The starting design is a 115-residue nanobody that lays its CDR2 and CDR3 loops, along with part of its framework, against a Marinobacter protein annotated as containing a prolyl 4-hydroxylase alpha subunit Fe(2+) 2OG dioxygenase domain. All structures and outcomes here are computed rather than measured, so read every effect on binding as a prediction.

Target sequence: MPANVKTRILFRSKRLNLYLVRYPEGHKVGPHLDMTSEGRLYKLNCVLVKPKAGGEFICEKNIFNLFGRVYLFRPDLYQHRVSKIERGNRWLLSFALNTSGNVPLAQ

Starting nanobody: QLQLVESGGGLVQAGGSMRLSCAASRNIIDDQVGWHRQAPGKQRELVAKIDGDFTDPADSVKGRFTISRDNTKNTVYLQMNSLKVEDTAVYYCAAQDIGSEELYWGQGTQVTVSS

Predicted complex (target, then binder):
């Protein structure tokens, strides 16, 4: 079990989220889809630091995947996961786009 | 490490209103939180999602249902207005941590809309 995953949200808006995540040794992400209602969800992930072993991104279908380092995919359509990090940490910069856009809370 | 508890369901007449609550065991401001529902014989569907200060209701409930939250109570609400018999379902709260992508579900609360 991972001791902790550290997340910093760098930008959060109606359509776009940008966040930085550190995944520790022992962490894995099981197969899943991301939540969306009516729009399309796209994620562009940039692996800033690869672990020495494990921590591989696995997805049913990618739009683009450059050696597991930079990849673009539909997390709302295709099951995806990250294998257990056997050695080292994984640092990820993630840019998420929702094409329908979220509705701002009433002010 | 996140527990979600739904409440507020019950029986309501068509045209009526009801508010569901989803209480979280920790701060969920950085989570994406969604209300889902499952009617008998149907698949579970997302009804509305809240992400930070933004909401995303499904087309089938736009204008009738409003998702909101109170961060001081770690609680997300679903305000349901102009209820229809077709809205009868078990309503589930789900939260997904934006970084770890861990997905947590509540136990569900029954909403029954009678004509």

Numbering is sequential along each chain, with no antibody scheme applied. Target residues are marked as such, and all others belong to the binder.

In the middle of the interface, His36, Leu46 and Lys49 gather around target Met35. In CDR2, Asp51 forms a salt bridge with target Arg12, Asp56 hydrogen-bonds to target Ser37, and Phe54 lies against target Ser13 and Lys14. This loop also meets the target's tail, from Asn102 to Leu105. In CDR3, Ile98 rests on target Tyr19, and Glu101 reaches target His32 and Lys43. This design is the first running best.

Problem: What does p.Gln32Glu/p.Pro57Tyr do, with one change in CDR1 and the other in CDR2?

Solution: It is predicted to weaken binding. Residue 32 only grazes target Met35, as either amide or acid. Pro57 has marginal contact with target Ser37 and Val103, whereas Tyr57 bonds to that serine through its own backbone. However, Ile50 and Asp53 let go of target Leu105, and Phe54 leaves target Asn102. The rigid proline may help shape CDR2, but the two changes cannot be judged separately. Neither is kept.

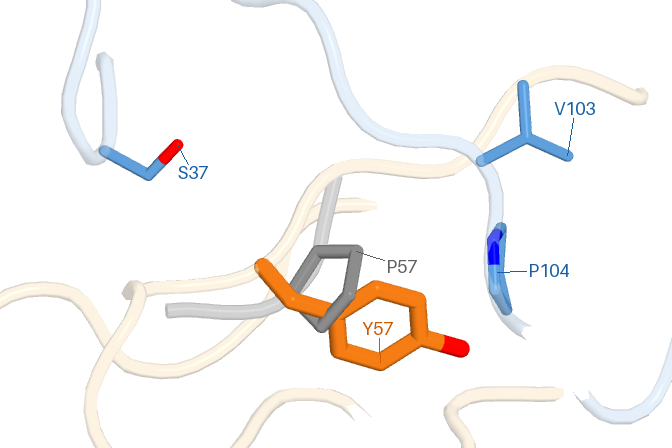
The p.Pro57Tyr change, with the old side chain gray, the new one orange, and target Ser37, Val103 and Pro104 blue. The close-ups each come from a single predicted structure, whose polar contacts are dashed; only those that persist from model to model count as bonds in the text.

Problem: How does p.Glu101Gln fare, turning a CDR3 acid into its amide?

Solution: This candidate scores below the running best. Glu101 forms a salt bridge with target Lys43 and both touches and hydrogen-bonds to target His32, though it sits near the like charge of target Asp34. Gln101 has a neutral hydrogen bond to the lysine and meets target Val29, but loses the histidine. The acid's attractions apparently outweigh the nearby repulsion.

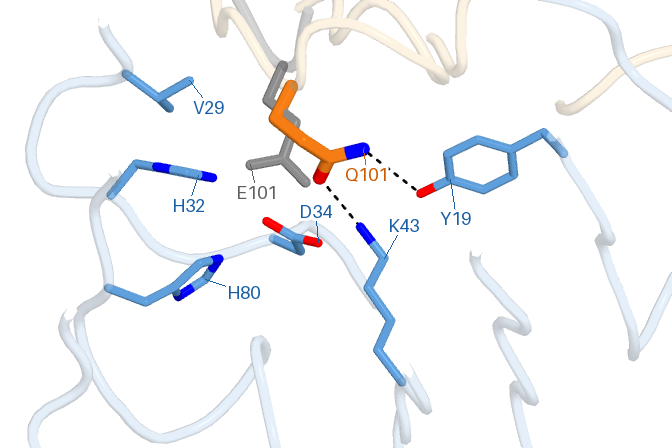
The p.Glu101Gln change among target Tyr19, Val29, His32, Asp34, Lys43 and His80.

Problem: What follows when p.Gly99Ser adds a small side chain to CDR3?

Solution: The change is predicted to be deleterious. Serine preserves glycine's backbone hydrogen bond to target Tyr23 and also touches and bonds to target Thr7, while Gln96 gains a bond to target His32. These gains do not explain the result. One possibility is that the loop prefers a backbone shape most accessible to glycine.

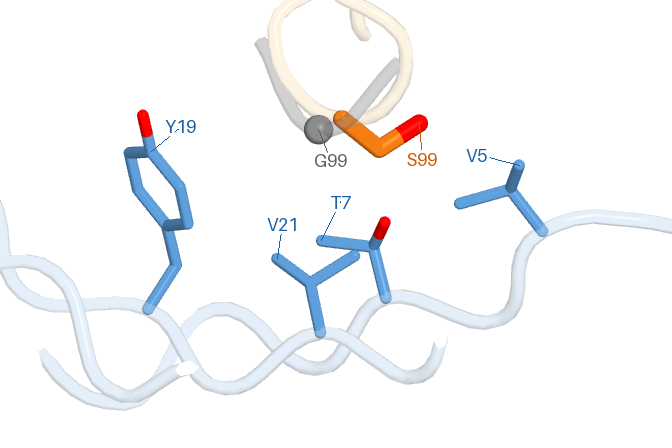
The p.Gly99Ser change beside target Val5, Thr7, Tyr19 and Val21.

Problem: What is the effect of replacing two CDR2 acids with p.Asp53Phe/p.Asp56Thr?

Solution: Binding is predicted to weaken. The backbone bond between Asp53 and target Leu105 disappears, and Phe53 finds no lasting partner. Thr56 gives up the bond to target Ser37 and merely brushes target Lys14. Ile50 and Phe54 also lose tail contacts, although Gln96 gains a bond to the backbone of target Met35. Either change could be responsible.

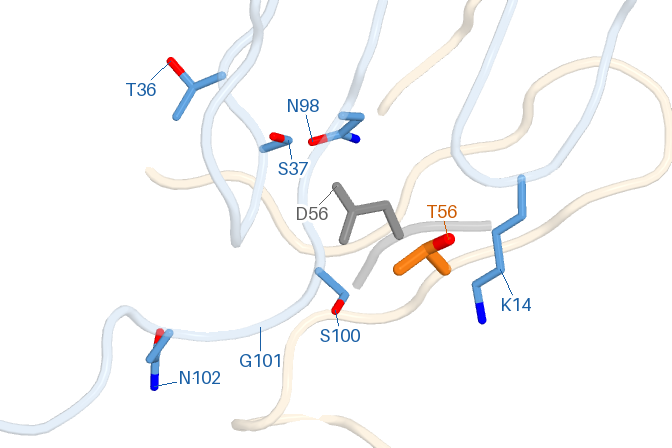
The p.Asp56Thr change with target Lys14, Thr36, Ser37, Asn98, Ser100, Gly101 and Asn102.

Problem: How does p.Asp51Trp/p.Glu102Gln compare, with a large ring in CDR2 and an amide in CDR3?

Solution: The pair is predicted to be neutral, and the running best stands. Trp51 trades the salt bridge for packing against target Arg12 and Lys14, plus a hydrogen bond to the backbone of target Ser13. Residue 102 has no stable target contact in either form. Phe54, Thr55 and Asp59 gain interactions while some tail contacts vanish, so gains and losses may roughly cancel.

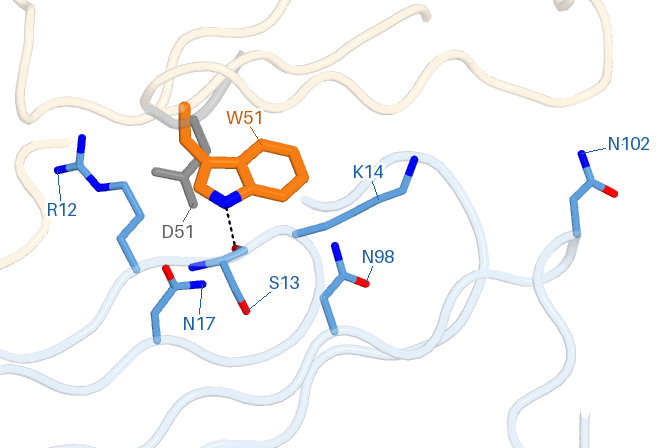
The p.Asp51Trp change near target Arg12, Ser13, Lys14, Asn17, Asn98 and Asn102.

Problem: What happens with p.Phe54Tyr/p.Gln96Asn, which adds a hydroxyl in CDR2 and shortens an amide in CDR3?

Solution: The candidate scores far below the running best. Beforehand, Phe54 nestles against target Ser13, Lys14 and the tail, while Gln96 skims the target loop from His32 to Met35. The altered nanobody cannot be placed reliably on the target, leaving no new contacts to interpret and no way to apportion the loss from this candidate alone.

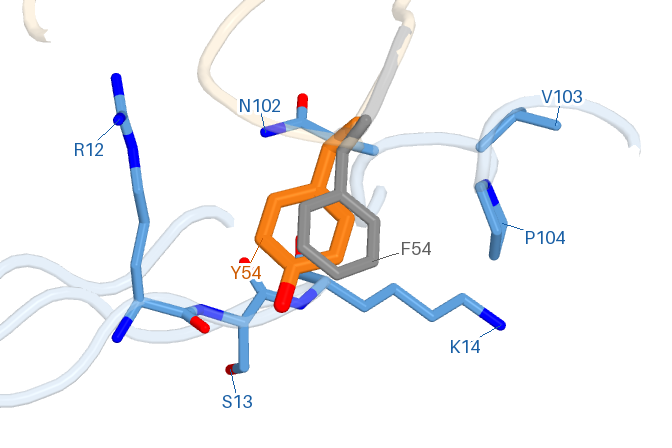
The p.Phe54Tyr change, laid onto the earlier design's pose, with target Arg12, Ser13, Lys14, Asn102, Val103 and Pro104.

Problem: What if the same tyrosine comes with another CDR2 change, as p.Asp51Ile/p.Phe54Tyr?

Solution: This pairing is predicted to weaken binding. Ile51 cannot form a salt bridge and hardly reaches target Arg12. Tyr54 stays against target Ser13 and Lys14 but loses the tail, and the backbone bonds from Asp53 and Thr55 to the tail go too. Both changes plausibly cost something, though neither is isolated.

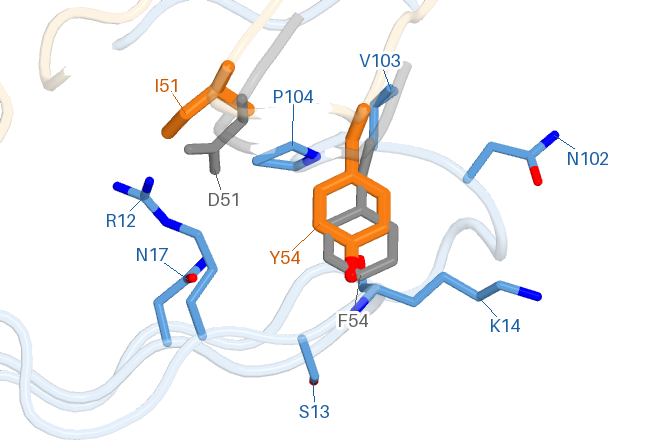
The p.Asp51Ile/p.Phe54Tyr changes with target Arg12, Ser13, Lys14, Asn17, Asn102, Val103 and Pro104.

Problem: How does CDR2 respond to p.Gly52Ser?

Solution: Predicted binding is essentially unchanged. Gly52 lies at the edge of contact with target Arg12 and Leu105, and serine settles against that arginine. There seems to be room for a small side chain but little reward for it, and the change is not carried forward.

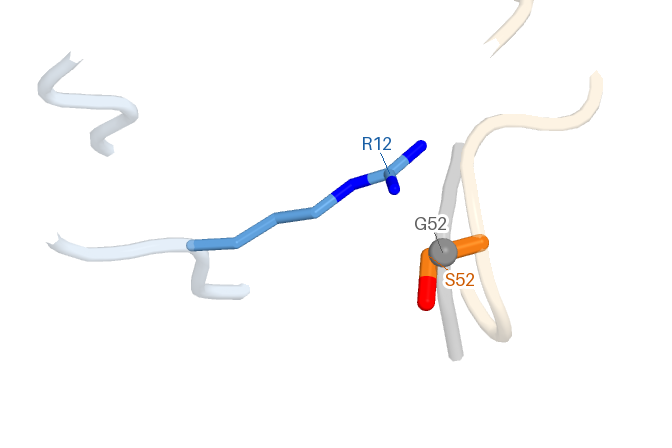
The p.Gly52Ser change next to target Arg12.

Problem: What comes of p.Lys49Tyr, which exchanges a flexible, charged CDR2 side chain for an aromatic one?

Solution: It is predicted to be deleterious. Lys49 lies along target Met35 and hydrogen-bonds to its backbone. Tyrosine retains only the packing, and Ile50, Asp53 and Phe54 lose tail contacts. Lysine may fit better because it combines a bendable hydrocarbon stem with a tip that can reach a backbone carbonyl.

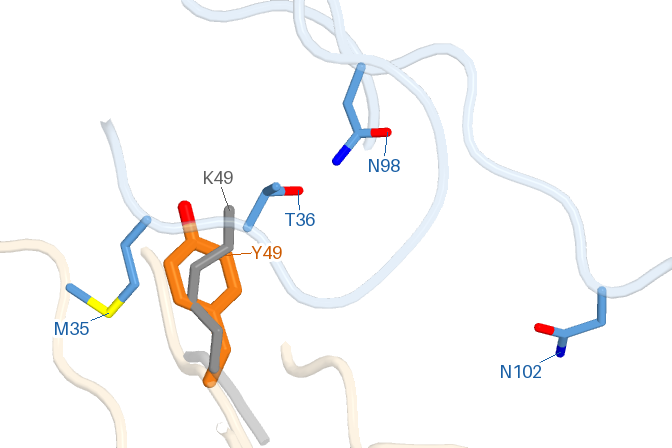
The p.Lys49Tyr change with target Met35, Thr36, Asn98 and Asn102.

Problem: Where does p.Asp51Ile/p.Gln96Asn land, spanning CDR2 and CDR3?

Solution: It is predicted to weaken binding greatly. No dependable arrangement of the complex emerges, so it is unclear what replaces the Asp51 salt bridge or the light contacts of Gln96. Still, both candidates containing Asn96 fall steeply, whereas their other changes, Ile51 and Tyr54, cost less when paired with each other. That casts suspicion on shortening Gln96, without testing it alone.

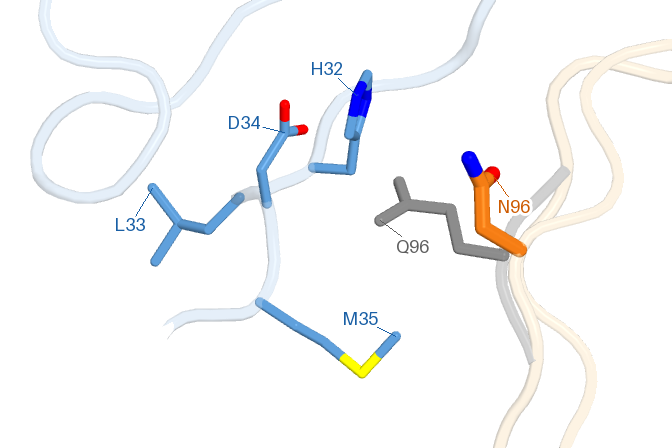
The p.Gln96Asn change, laid onto the earlier design's pose, with target His32, Leu33, Asp34 and Met35.

Problem: What does p.Phe54Met do, keeping this CDR2 position hydrophobic while removing its ring?

Solution: Methionine scores below phenylalanine. It keeps target Ser13 and Lys14 and adds target Arg12, but no longer meets the tail. Ile50, Asp53 and Thr55 lose tail interactions as well, while Gln96 gains contact with target Asp34. Hydrophobicity alone seems insufficient, and the shape of the plain phenyl ring may matter.

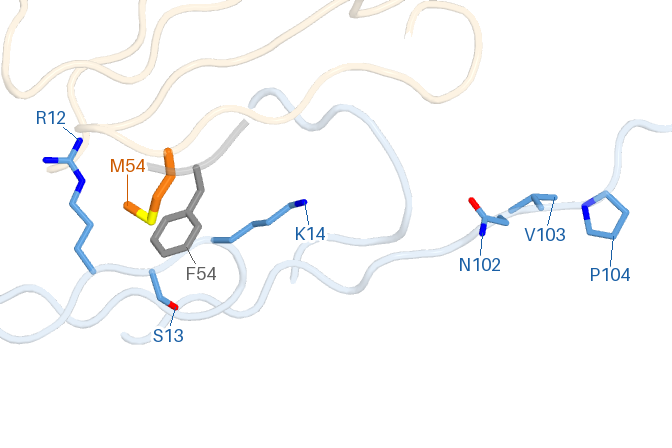
The p.Phe54Met change among target Arg12, Ser13, Lys14, Asn102, Val103 and Pro104.

Problem: What results from p.Asp56Glu/p.Ser100Thr, which adds one carbon each in CDR2 and CDR3?

Solution: The pair is predicted to strengthen binding and becomes the running best. Asp56 bonds only to target Ser37. Glu56 keeps that bond, lies against the serine, and adds hydrogen bonds to target Asn98, target Ser100 and the backbone of target Glu38. The binder's Thr100 retains target Val5 and also meets target His27, while Gln96 settles against target Asp34. Glutamate's longer reach is an appealing explanation, but the credit belongs to the pair.

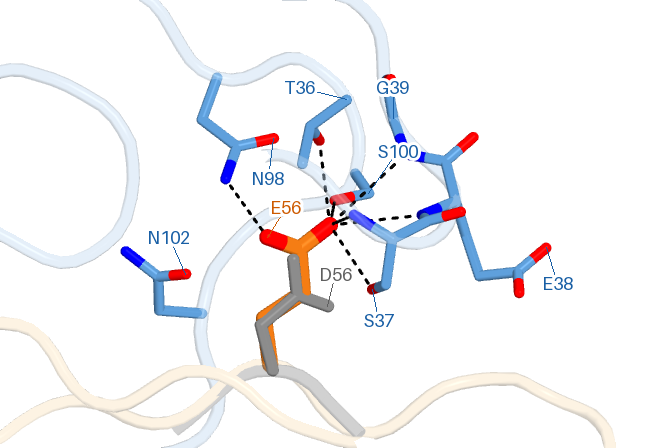
The p.Asp56Glu change with target Thr36, Ser37, Glu38, Gly39, Asn98, Ser100 and Asn102.

Problem: With Glu56 and Thr100 in place, how does p.Ala94Arg/p.Gly99Leu fare, enlarging two CDR3 residues?

Solution: It is predicted to be strongly deleterious. Ala94 sits just within reach of target Met35, and Gly99 bonds through its backbone to target Tyr23. The candidate has no trustworthy placement to compare with these. Crowding or a distorted loop could be the cause, consistent with the earlier serine at 99, but Arg94 may be equally responsible.

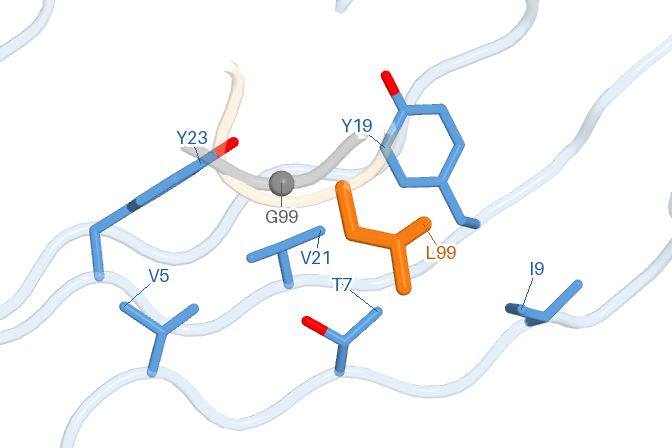
The p.Gly99Leu change with target Val5, Thr7, Ile9, Tyr19, Val21 and Tyr23.

Problem: What happens when p.Asp51Asn removes a CDR2 charge while preserving side-chain size?

Solution: The change is predicted to be beneficial and joins the running best. Just before it, Asp51 has its salt bridge to target Arg12 and a hydrogen bond to target Asn17. Asn51 hydrogen-bonds to both and rests against the arginine, which Phe54 now touches too, although Lys49 loses its bond to the backbone of target Met35. Together with the neutral Trp51 candidate, this suggests that packing and hydrogen bonding can stand in for charge here.

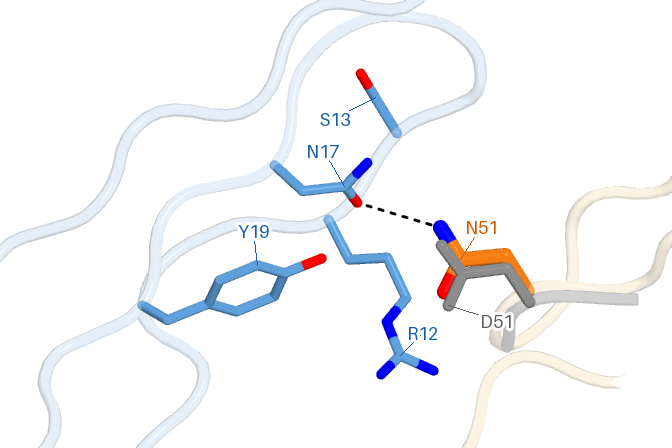
The p.Asp51Asn change beside target Arg12, Ser13, Asn17 and Tyr19.

Problem: What is the effect of p.Gln96Leu, a nonpolar replacement in CDR3?

Solution: Binding is predicted to weaken sharply. In the running best, Gln96 now lies against target Asp34 and hydrogen-bonds to it and to the backbone of target Met35. Leucine's side chain can make neither bond. Their loss is a likely cause, although the complex is too uncertain to show what leucine does instead.

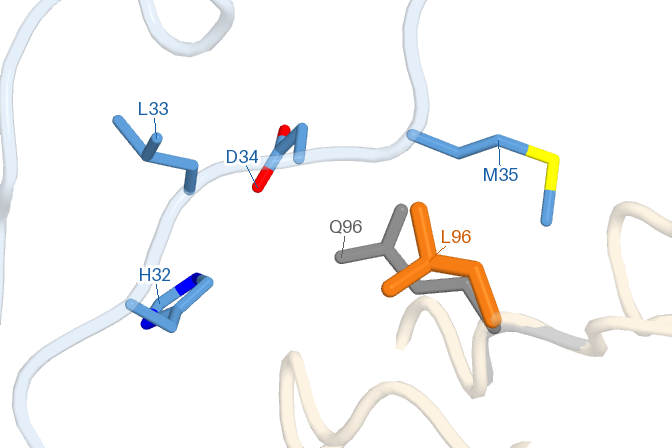
The p.Gln96Leu change, laid onto the earlier design's pose, with target His32, Leu33, Asp34 and Met35.

Problem: How does a small polar residue do at the same position, in p.Gln96Ser?

Solution: This candidate scores far below the running best. Serine makes only glancing contact with target Met35, losing glutamine's hydrogen bonds and its hold on target Asp34. Taken with leucine and the asparagine pairs, this suggests that position 96 needs both length and a polar tip.

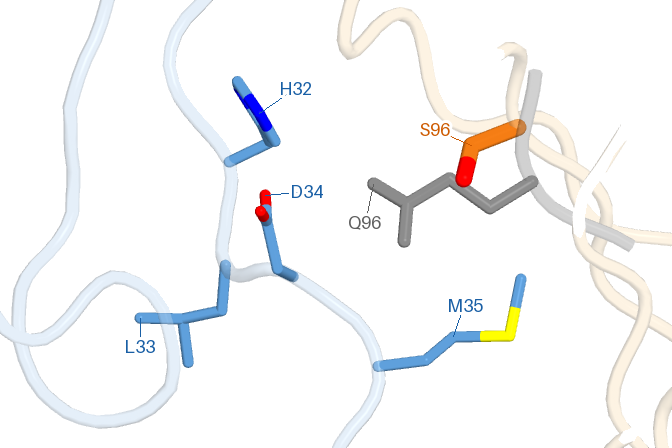
The p.Gln96Ser change near target His32, Leu33, Asp34 and Met35.

Problem: What does p.Gly34Ala/p.Ala95Leu do, adding nonpolar bulk in CDR1 and CDR3?

Solution: It is predicted to be neutral and is not kept. Ala34 turns glycine's faint contact with target Met35 into packing, while residue 95 remains peripheral to it. Gln96 also closes on that methionine and Ile98 meets target Thr7, but His36 loses the methionine. The packing seems to be redistributed with little net gain.

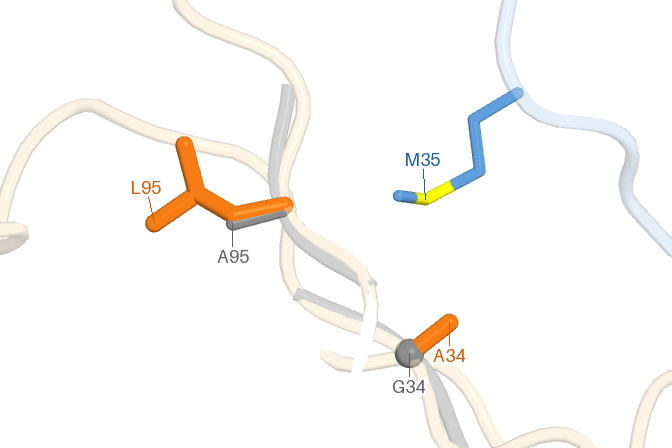
The p.Gly34Ala/p.Ala95Leu changes around target Met35.

The best design overall carries p.Asp51Asn/p.Asp56Glu/p.Ser100Thr. It scores above the starting design, and its interface is predicted with moderate confidence.

Final nanobody: QLQLVESGGGLVQAGGSMRLSCAASRNIIDDQVGWHRQAPGKQRELVAKINGDFTEPADSVKGRFTISRDNTKNTVYLQMNSLKVEDTAVYYCAAQDIGTEELYWGQGTQVTVSS

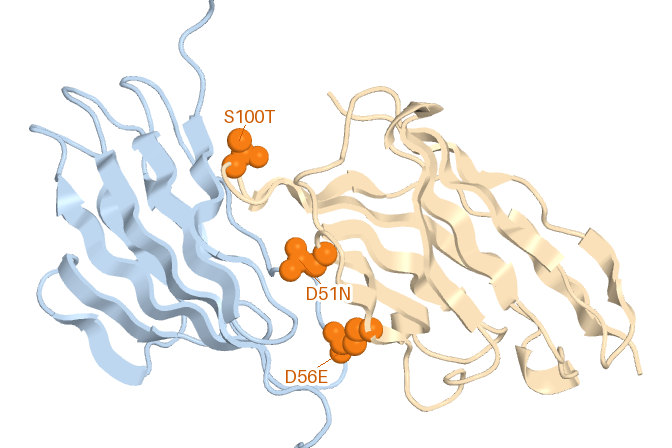
The whole final complex, with the target pale blue, the binder pale orange, and side chains that differ from the start as orange spheres.

Against this target, the predictions favor polar side chains of well-matched reach. In CDR3, that means Gln96 bonding to target Asp34 and the backbone of target Met35, and a negatively charged Glu101 facing target Lys43, His32 and His80. In CDR2, it means a neutral Asn51 at target Arg12 and Asn17, and Glu56 extending to target Glu38, Asn98 and Ser100. The evidence for Glu56 is shared with Thr100, which rests on target Val5.

For packing, the predictions favor Phe54 across target Arg12, Ser13 and Lys14, and Lys49 along target Met35. His36, Leu46 and Ile98 add contacts, though their alternatives are untested. Contacts with the target's tail vanish in many lower-scoring candidates, yet the final design lacks them too, so they appear dispensable.

The predictions argue most strongly against shortening Gln96 or making it nonpolar, and against enlarging Ala94 and Gly99 together. They also disfavor even a serine at 99, an amide at 101, tyrosine at 49 and methionine at 54.